User: My target is an eCIS core domain-containing protein from Alphaproteobacteria, possibly a single domain of it.

Target sequence: MRMVWLQRKLTTGERLLLPPSLAAAIDLDAVRIIARWHTPIAAMLKVTVVRGDHIFWKGAPEEATSIAERAHLAHELVHVWQYRALKRTGIELLASRRYLYALDQRRPFHAYGYEQQASIVEDYVRLRDGVRPRRAGEPFPALADYERVIASAAGLRA

Starting 64-residue minibinder: MTHAERFAEARRTVRALARRKGLSPSQEAIVMQAVEVDREFDPDDERDDALMLIYALRDGRVSQ

This is the structural model for those sequences.
């Protein structure tokens, strides 16, 4: 294990975490994972912080490979998308506090709250990796339902 | 603006939001102490992370 890096780019595998509809709206090459807390307040809260293309993830691995790591990174990459594609500021993102969602195929991705959007993609990654969703209501949605809702984000602008 | 002036403005913003969001005096004190400890960080970064703390305290997501 090497602990000499302070920041790094996404690995090839990590670039595939975001569904195409979201990935197309950001510059994945510009994303940086920074292996420290954003501020002492973030450290006290034990939260990963996203600022534009920068993900301040204390304890980040050299590559997210476990289901938990991949789900976490996918969650944070949705916040990168929100900064770039939706032109949201950190203050607007901080105001959103709803993580739980009920997936409705008729409801477009942009109609969900900002943390709900991140939770939907996080759970999509879990399902793709064979693990049940954590934030969805029961009965748990099928993978195809997630794909349809997330695909509705195609062409969204910030 | 100097760093000191930017910090003072950030502190005013954080205190105002804490009060507007209905934090108790003890919760407000926790937020304001956290901002004071972070004096050497960028005031905008400190303000933004302090807002996260305000919401966490209001929602009971942080042990005091």
């Amino acid at each position: 294990m090497r602990m000499v890096w302070l920041q790094r780019k996404l690995t090839t595998g990590e670039r595939l975490l975001l569904p195409p509809s979201l990935a197309a709206a950001i510059d994945l090459d510009a994303v940086r994972i920074i292996a420290r807390w954003h501020t002492p307040i973030a450290a006290m809260l034990k939260v990963t912080v996203v600022r534009g293309d920068h993900i301040f993830w204390k304890g980040a691995p050299e590559e997210a490979t476990s289901i938990a790591e991949r789900a976490h990174l996918a969650h944070e990459l949705v916040h990168v998308w929100q900064y770039r594609a939706l032109k949201r500021t950190g203050i607007e993102l901080l105001a959103s506090r709803r993580y739980l969602y009920a997936l409705d195929q008729r409801r477009p991705f942009h109609a969900y709250g900002y943390e709900q959007q991140a939770s939907i993609v996080e759970d999509y990654v879990r399902l793709r990796d064979g693990v049940r969703p954590r934030r969805a209501g029961e009965p748990f949605p099928a993978l195809a339902d997630y794909e349809r809702v997330i695909a509705s984000a195609a062409g969204l602008r910030a | 603006m100097t760093h000191a002036e930017r910090f003072a403005e950030a502190r005013r913003t954080v205190r105002a939001l804490a009060r507007r969001k209905g934090l108790s005096p003890s919760q407000e004190a926790i937020v304001m102490q956290a901002v004071e400890v972070d004096r050497e960080f960028d005031p905008d970064d400190e303000r933004d992370d302090a807002l996260m703390l305000i919401y966490a305290l209001r929602d009971g997501r942080v042990s005091q």

Where does the binder sit?

Model: It covers a largely nonpolar patch formed by target Pro40, Ile41, Met44, Leu45, Val47, Val49 and Leu94, bordered by the polar His38, Thr39, Arg51 and Arg97. The binder's third helix supplies most contacts, helped by its second helix and the intervening loop. All structures and outcomes here are computed predictions, untested by experiment. Each step is compared with the template, meaning the best design so far.

User: Is D49N+R58Y a predicted upgrade over the starting template?

Model: No, it's a large predicted downgrade. In the template's third helix, Asp49 hydrogen-bonds to target His38 and Thr39, while binder Arg58 lies near the like-charged target Arg97. The variant cannot be placed reliably. Losing the carboxylate may outweigh any relief of repulsion, but the two effects cannot be separated.

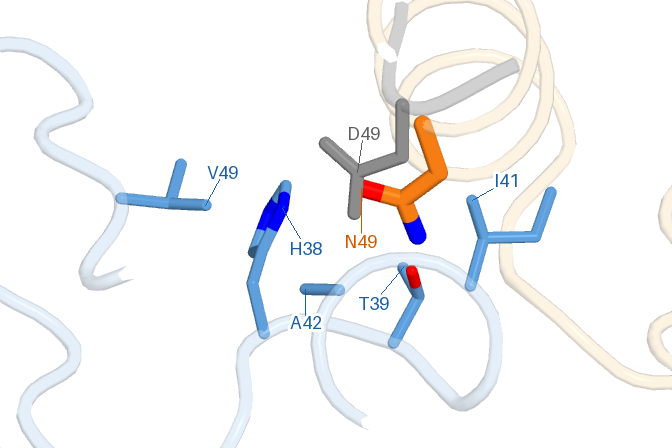
D49N overlaid on the template's pose near target His38, Thr39 and Ile41, with the old side chain gray, the new one orange and target residues blue. Each close-up shows one of several predicted models, with close polar atoms joined by dashes; the description keeps to bonds found in a majority of the models.

User: In the model, does E46V+L51I tighten or loosen the complex?

Model: It tightens the modelled complex greatly and becomes the template. In the binder's third helix, Leu51 only grazes target Ile91 and Leu94, whereas Ile51 rests against both. Binder position 46 stays marginal, and neighbouring Asp45 gains a hydrogen bond to target His38. Better nonpolar packing is a plausible contributor, though neither substitution can take sole credit.

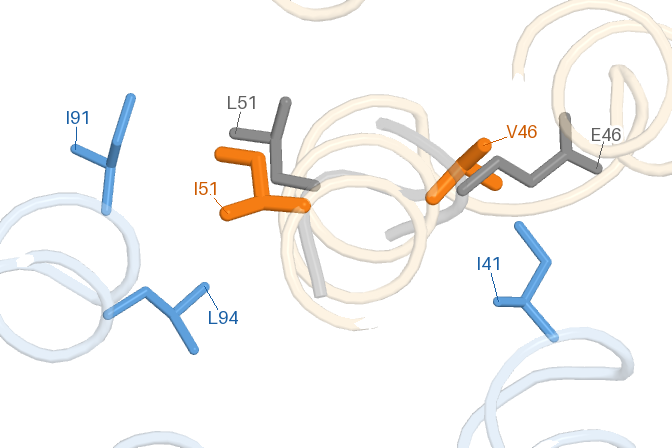
E46V+L51I with target Ile41, Ile91 and Leu94.

User: Is D38Y+R47T likely to gain or lose affinity?

Model: It is predicted to lose a great deal. Binder Asp38, in the second helix, lies against target Pro40, while binder Arg47, in the third, hardly reaches target Ile91. No dependable binding arrangement emerges for the variant. Tyrosine may be too bulky beside the proline, although R47T could also contribute.

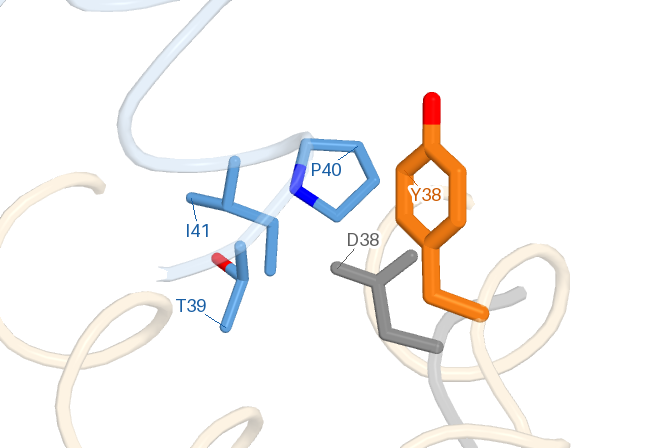
D38Y with target Thr39, Pro40 and Ile41.

User: Does D48F+D49E weaken or strengthen binding?

Model: It sharply weakens predicted binding. Binder Asp48, in the third helix, forms a salt bridge with target Arg51 and touches Leu94. Phenylalanine removes that charge, while glutamate lengthens the side chain bonded to target His38 and Thr39. The variant's placement is uncertain, and either change could be responsible.

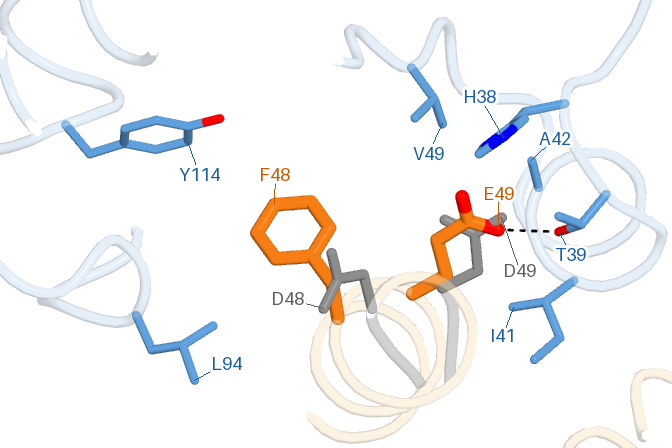
D48F+D49E with target His38, Thr39, Val49 and Leu94.

User: Is M52V an upgrade over the template?

Model: No, it's a predicted downgrade. From the binder's third helix, Met52 reaches target Val47, Val49 and Leu94. Valine trades these for target Leu45, and new contacts elsewhere do not compensate. Methionine's long, flexible side chain probably spans this hydrophobic surface better than a short, branched one.

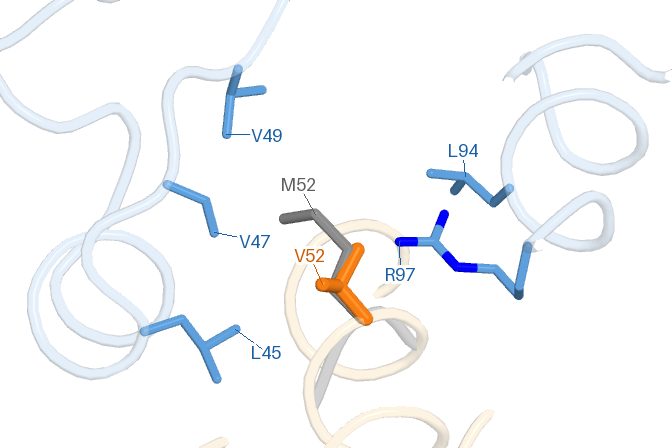
M52V with target Leu45, Val47, Val49 and Leu94.

User: Does D38R tighten or loosen the modelled complex?

Model: It loosens the modelled complex considerably. Like aspartate, arginine touches target Pro40, and binder Phe41 even gains contact with target Thr39, so the contacts don't explain the loss. Arginine's size or positive charge may be unwelcome here.

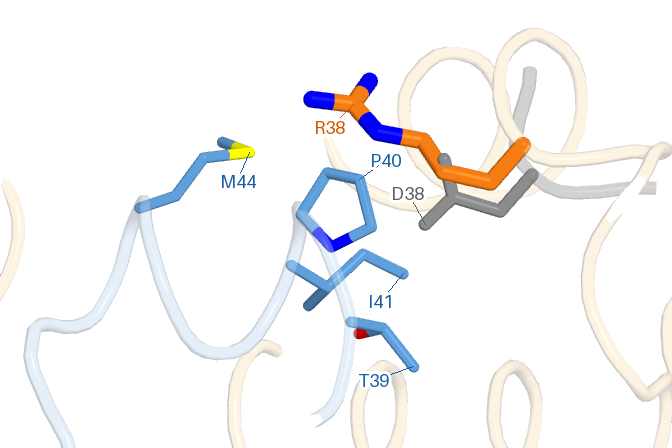
D38R with target Thr39, Pro40, Ile41 and Met44.

User: Assess whether D48M+D49Q is likely to gain or lose affinity.

Model: A large loss is expected. The binder gives up both the charge paired with target Arg51 and the carboxylate bonded to target His38 and Thr39, and it finds no convincing fit. Disrupting these polar links together is a possible cause.

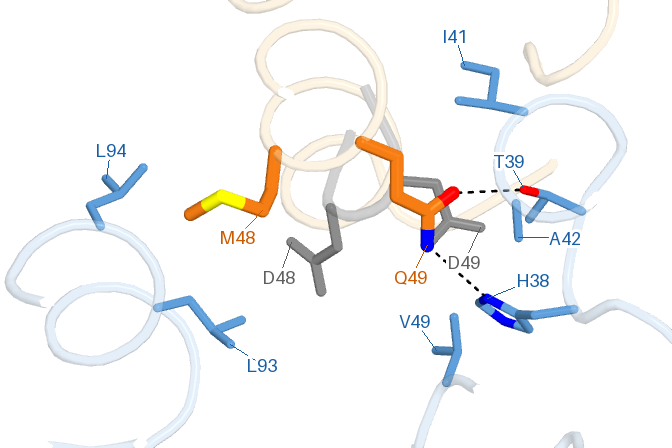
D48M+D49Q with target His38, Thr39, Leu93 and Leu94.

User: Does D49Q alone weaken or strengthen binding?

Model: It greatly weakens predicted binding. Binder Gln49 still hydrogen-bonds to target His38 and Thr39 but no longer packs against the histidine. Binder Asp45 loses its hydrogen bond to that histidine, and binder Met52 leaves target Val49 and Leu94, although the second helix gains contacts. A longer, neutral side chain seems to keep its own bonds at its neighbours' expense.

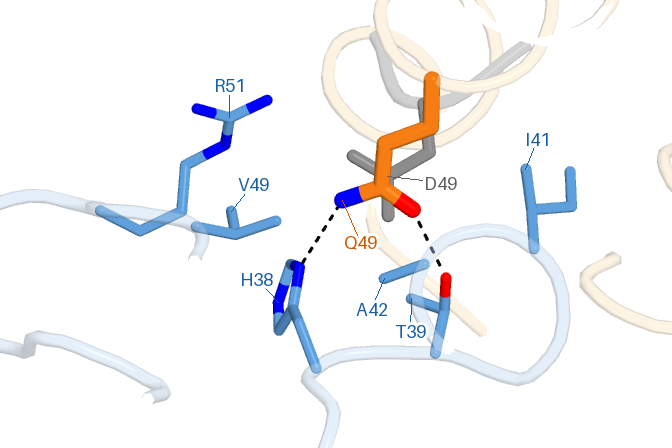
D49Q with target His38, Thr39, Ile41 and Val49.

User: Is D45L+D48V an upgrade for binding?

Model: No, it's a steep predicted downgrade. These nonpolar replacements in the third helix can supply neither binder Asp45's hydrogen bond to target His38 nor binder Asp48's salt bridge to target Arg51. The variant has no reliable placement, and which loss matters more is unresolved.

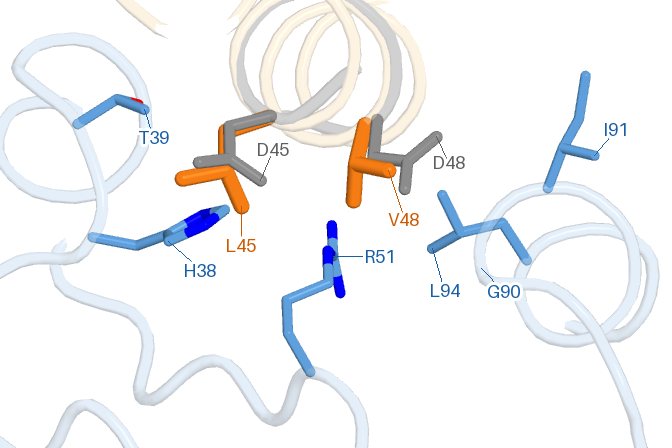
D45L+D48V overlaid on the template's pose, with target His38, Arg51 and Leu94.

User: In the model, does D48Y tighten or loosen the complex?

Model: It tightens the modelled complex and joins the template. Binder Tyr48 gives up the salt bridge but lies against target Arg51, keeps Leu94, and adds Val49, Gly90 and Ile91. Broad packing by an aromatic ring appears to be worth more than the charge pair. This hints that D49E may have been the main problem in D48F+D49E.

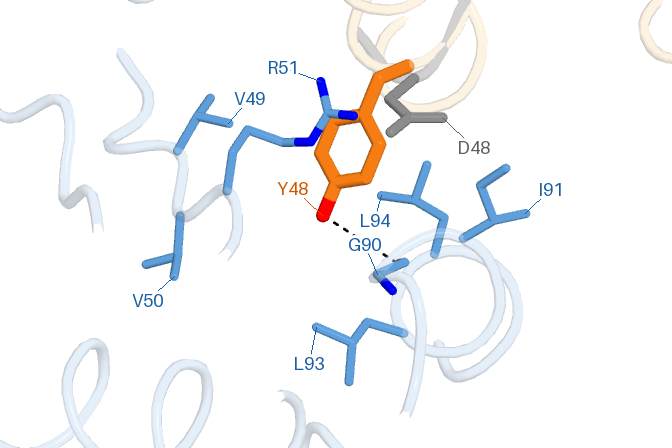
D48Y with target Val49, Arg51, Gly90, Ile91 and Leu94.

User: Is D45E+D49L likely to gain or lose affinity?

Model: It is predicted to lose heavily. In this template, binder Asp45 engages target His38 and Arg51, while binder Asp49 bonds to target His38 and Thr39, including the threonine's backbone. Leucine's side chain cannot form such bonds, and glutamate extends the charge farther out. Either might explain why the variant cannot be positioned with confidence.

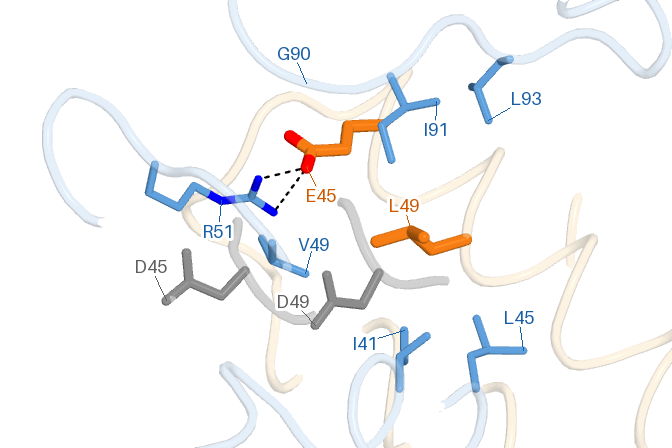
D45E+D49L with target Ile41, Leu45, Val49 and Arg51.

User: Does Y48G weaken or strengthen binding?

Model: It weakens predicted binding severely. The binder loses the ring covering target Val49, Arg51, Gly90, Ile91 and Leu94, and glycine only brushes Arg51 and Leu94. Lost packing is the likely cause, and glycine's flexibility may also destabilize the helix.

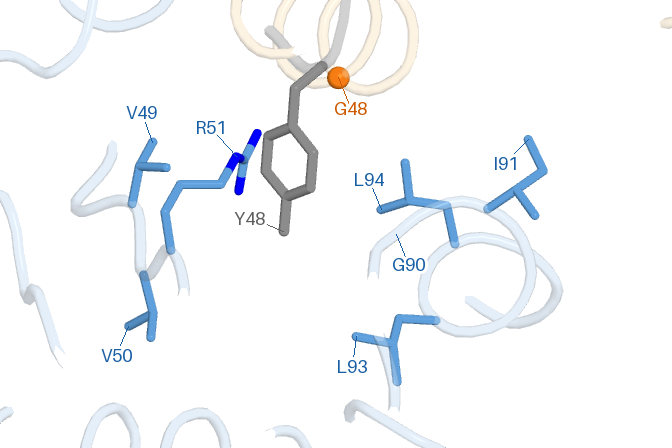
Y48G with target Val49, Arg51, Gly90 and Leu94.

User: Is Y48S+I51V an upgrade over the template?

Model: No, it's a major predicted downgrade. Binder Ser48 scarcely reaches target Arg51. Binder Val51 keeps isoleucine's contact with target Leu94, and binder Tyr55 gains a hydrogen bond to that leucine's backbone, but binder Met52 loses touch with it. Losing the ring probably hurts, as with glycine, though I51V's share is unknown.

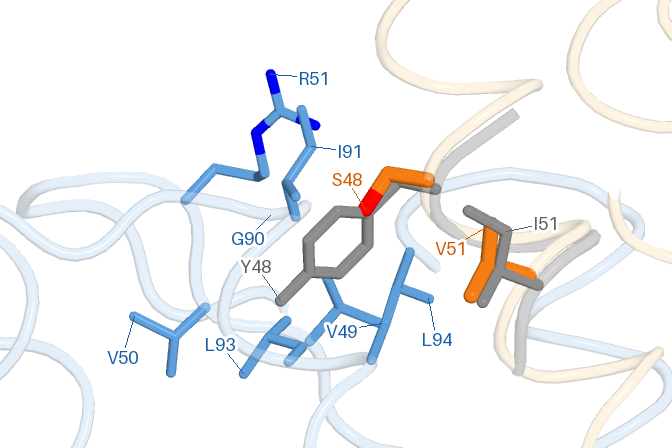
Y48S+I51V with target Val49, Arg51, Ile91 and Leu94.

User: Does L53I tighten or loosen the modelled complex?

Model: It loosens the modelled complex substantially. Both isomers reach from the third helix to target Ile41, Met44 and Leu45. Nearby, target Ile91 exchanges binder Tyr48 for Ile51, and binder Met52 picks up target Leu45. These shifts hardly explain so large a loss. Branching next to the backbone may fit poorly at this particular position.

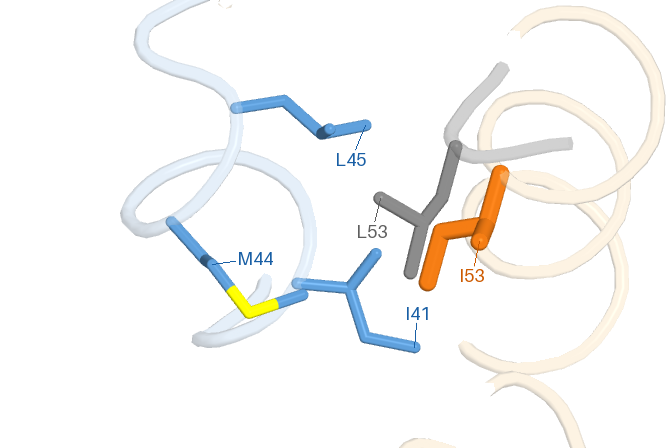
L53I with target Ile41, Met44 and Leu45.

User: Assess whether D38S is likely to gain or lose affinity.

Model: It is expected to gain affinity and is carried into the template. Serine touches target Pro40 just as aspartate does, so the contacts offer no explanation. Considering arginine and tyrosine too, a small, neutral side chain may simply sit most comfortably beside the nonpolar proline ring.

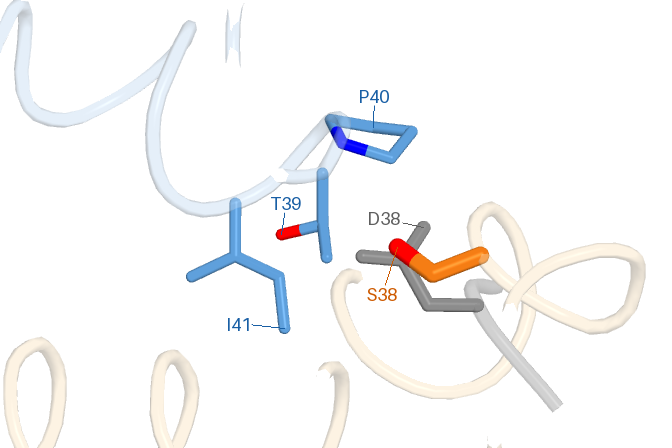
D38S with target Thr39, Pro40 and Ile41.

User: Does D49E+Y55K weaken or strengthen binding?

Model: It greatly weakens predicted binding. Binder Glu49 retains hydrogen bonds to target His38 and Thr39 but stops packing against the histidine. Farther along the helix, Lys55 finds no steady partner, whereas tyrosine rests on target Leu94. Despite some new contacts, binder Tyr48 also leaves target Val49 and Leu94, and binder Ala34 leaves target Ile41. The resemblance to D49Q suggests that extra length hurts even with the charge kept, but Y55K may contribute.

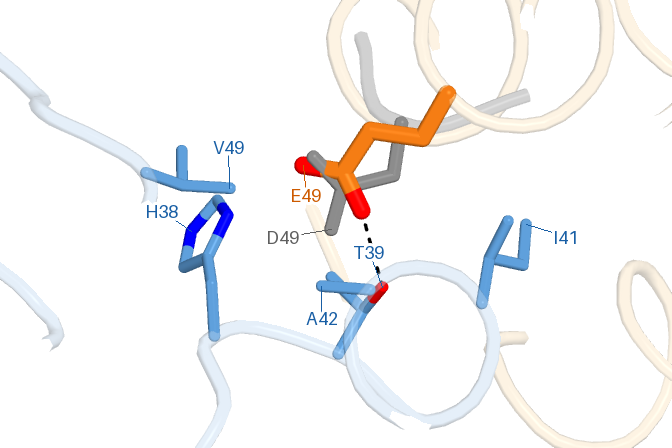
D49E with target His38, Thr39, Ile41 and Val49.

User: Is D59E an upgrade for binding?

Model: No, it's a predicted sideways move, so the template stays. Late in the binder's third helix, Asp59 now hardly reaches target Arg97, while the longer glutamate forms a salt bridge with it. A bridge at the interface's edge may barely repay the cost of displacing water and ordering flexible side chains.

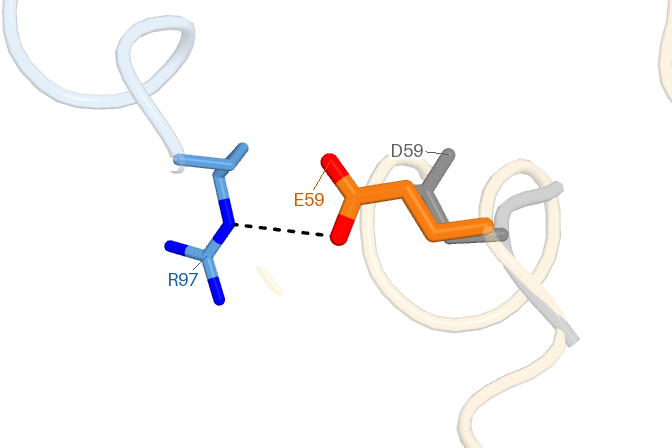
D59E with target Arg97.

User: In the model, does F41H tighten or loosen the complex?

Model: Neither; the modelled complex is about as tight, and the template keeps Phe41. From the binder's loop, either ring lies against target Thr39 and Pro40, suggesting that this spot tolerates a more polar ring.

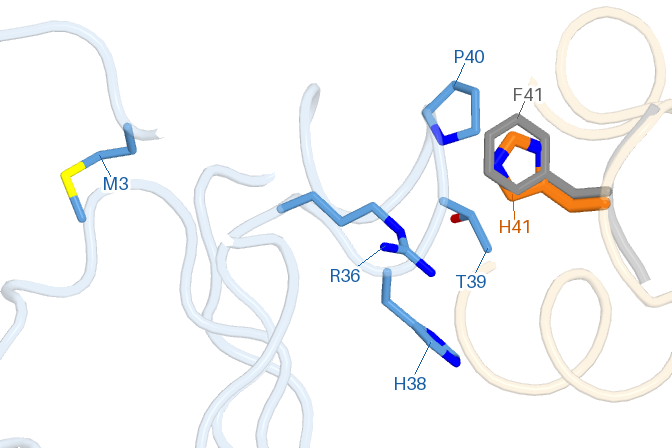
F41H with target Arg36, His38, Thr39 and Pro40.

User: Which design is best overall?

Model: The design carrying D38S+E46V+D48Y+L51I, which has a confidently modelled interface and is predicted to bind far better than the start.

Its sequence: MTHAERFAEARRTVRALARRKGLSPSQEAIVMQAVEVSREFDPDDVRYDAIMLIYALRDGRVSQ

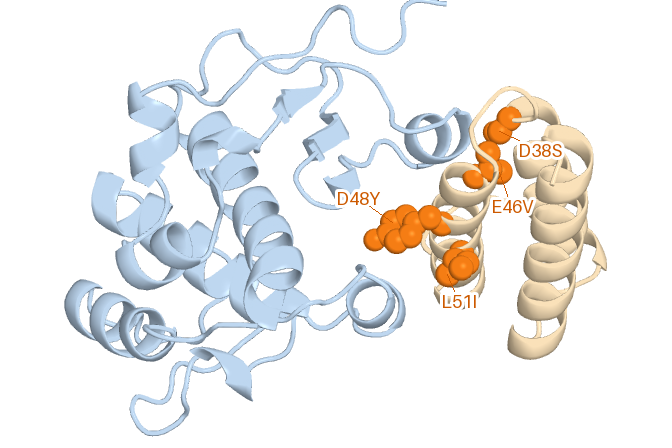
The whole final complex, with the target pale blue, the binder pale orange and side chains that differ from the start as orange spheres.

User: What does this target want from a binder?

Model: The predictions favor a helix that combines short acidic side chains with broad hydrophobic packing. Binder Asp49 bonds to target His38 and Thr39, while binder Asp45 engages target His38 and Arg51. Every variant replacing either aspartate fares far worse, although only D49Q isolates an effect.

For packing, they favor tyrosine at binder position 48, over target Val49, Arg51, Gly90 and Leu94, along with the binder's long Met52 and its Leu53. Binder Val46 and Ile51 are favored as a pair. Beside target Pro40, small, neutral serine does best of the residues tried at binder position 38. Binder position 41 accepts phenylalanine or histidine, and position 59 either acid.

On the binder, the predictions argue against lengthening or neutralizing Asp49, trimming Tyr48 or Met52, swapping Leu53 for isoleucine, and placing a bulky or positive side chain at position 38.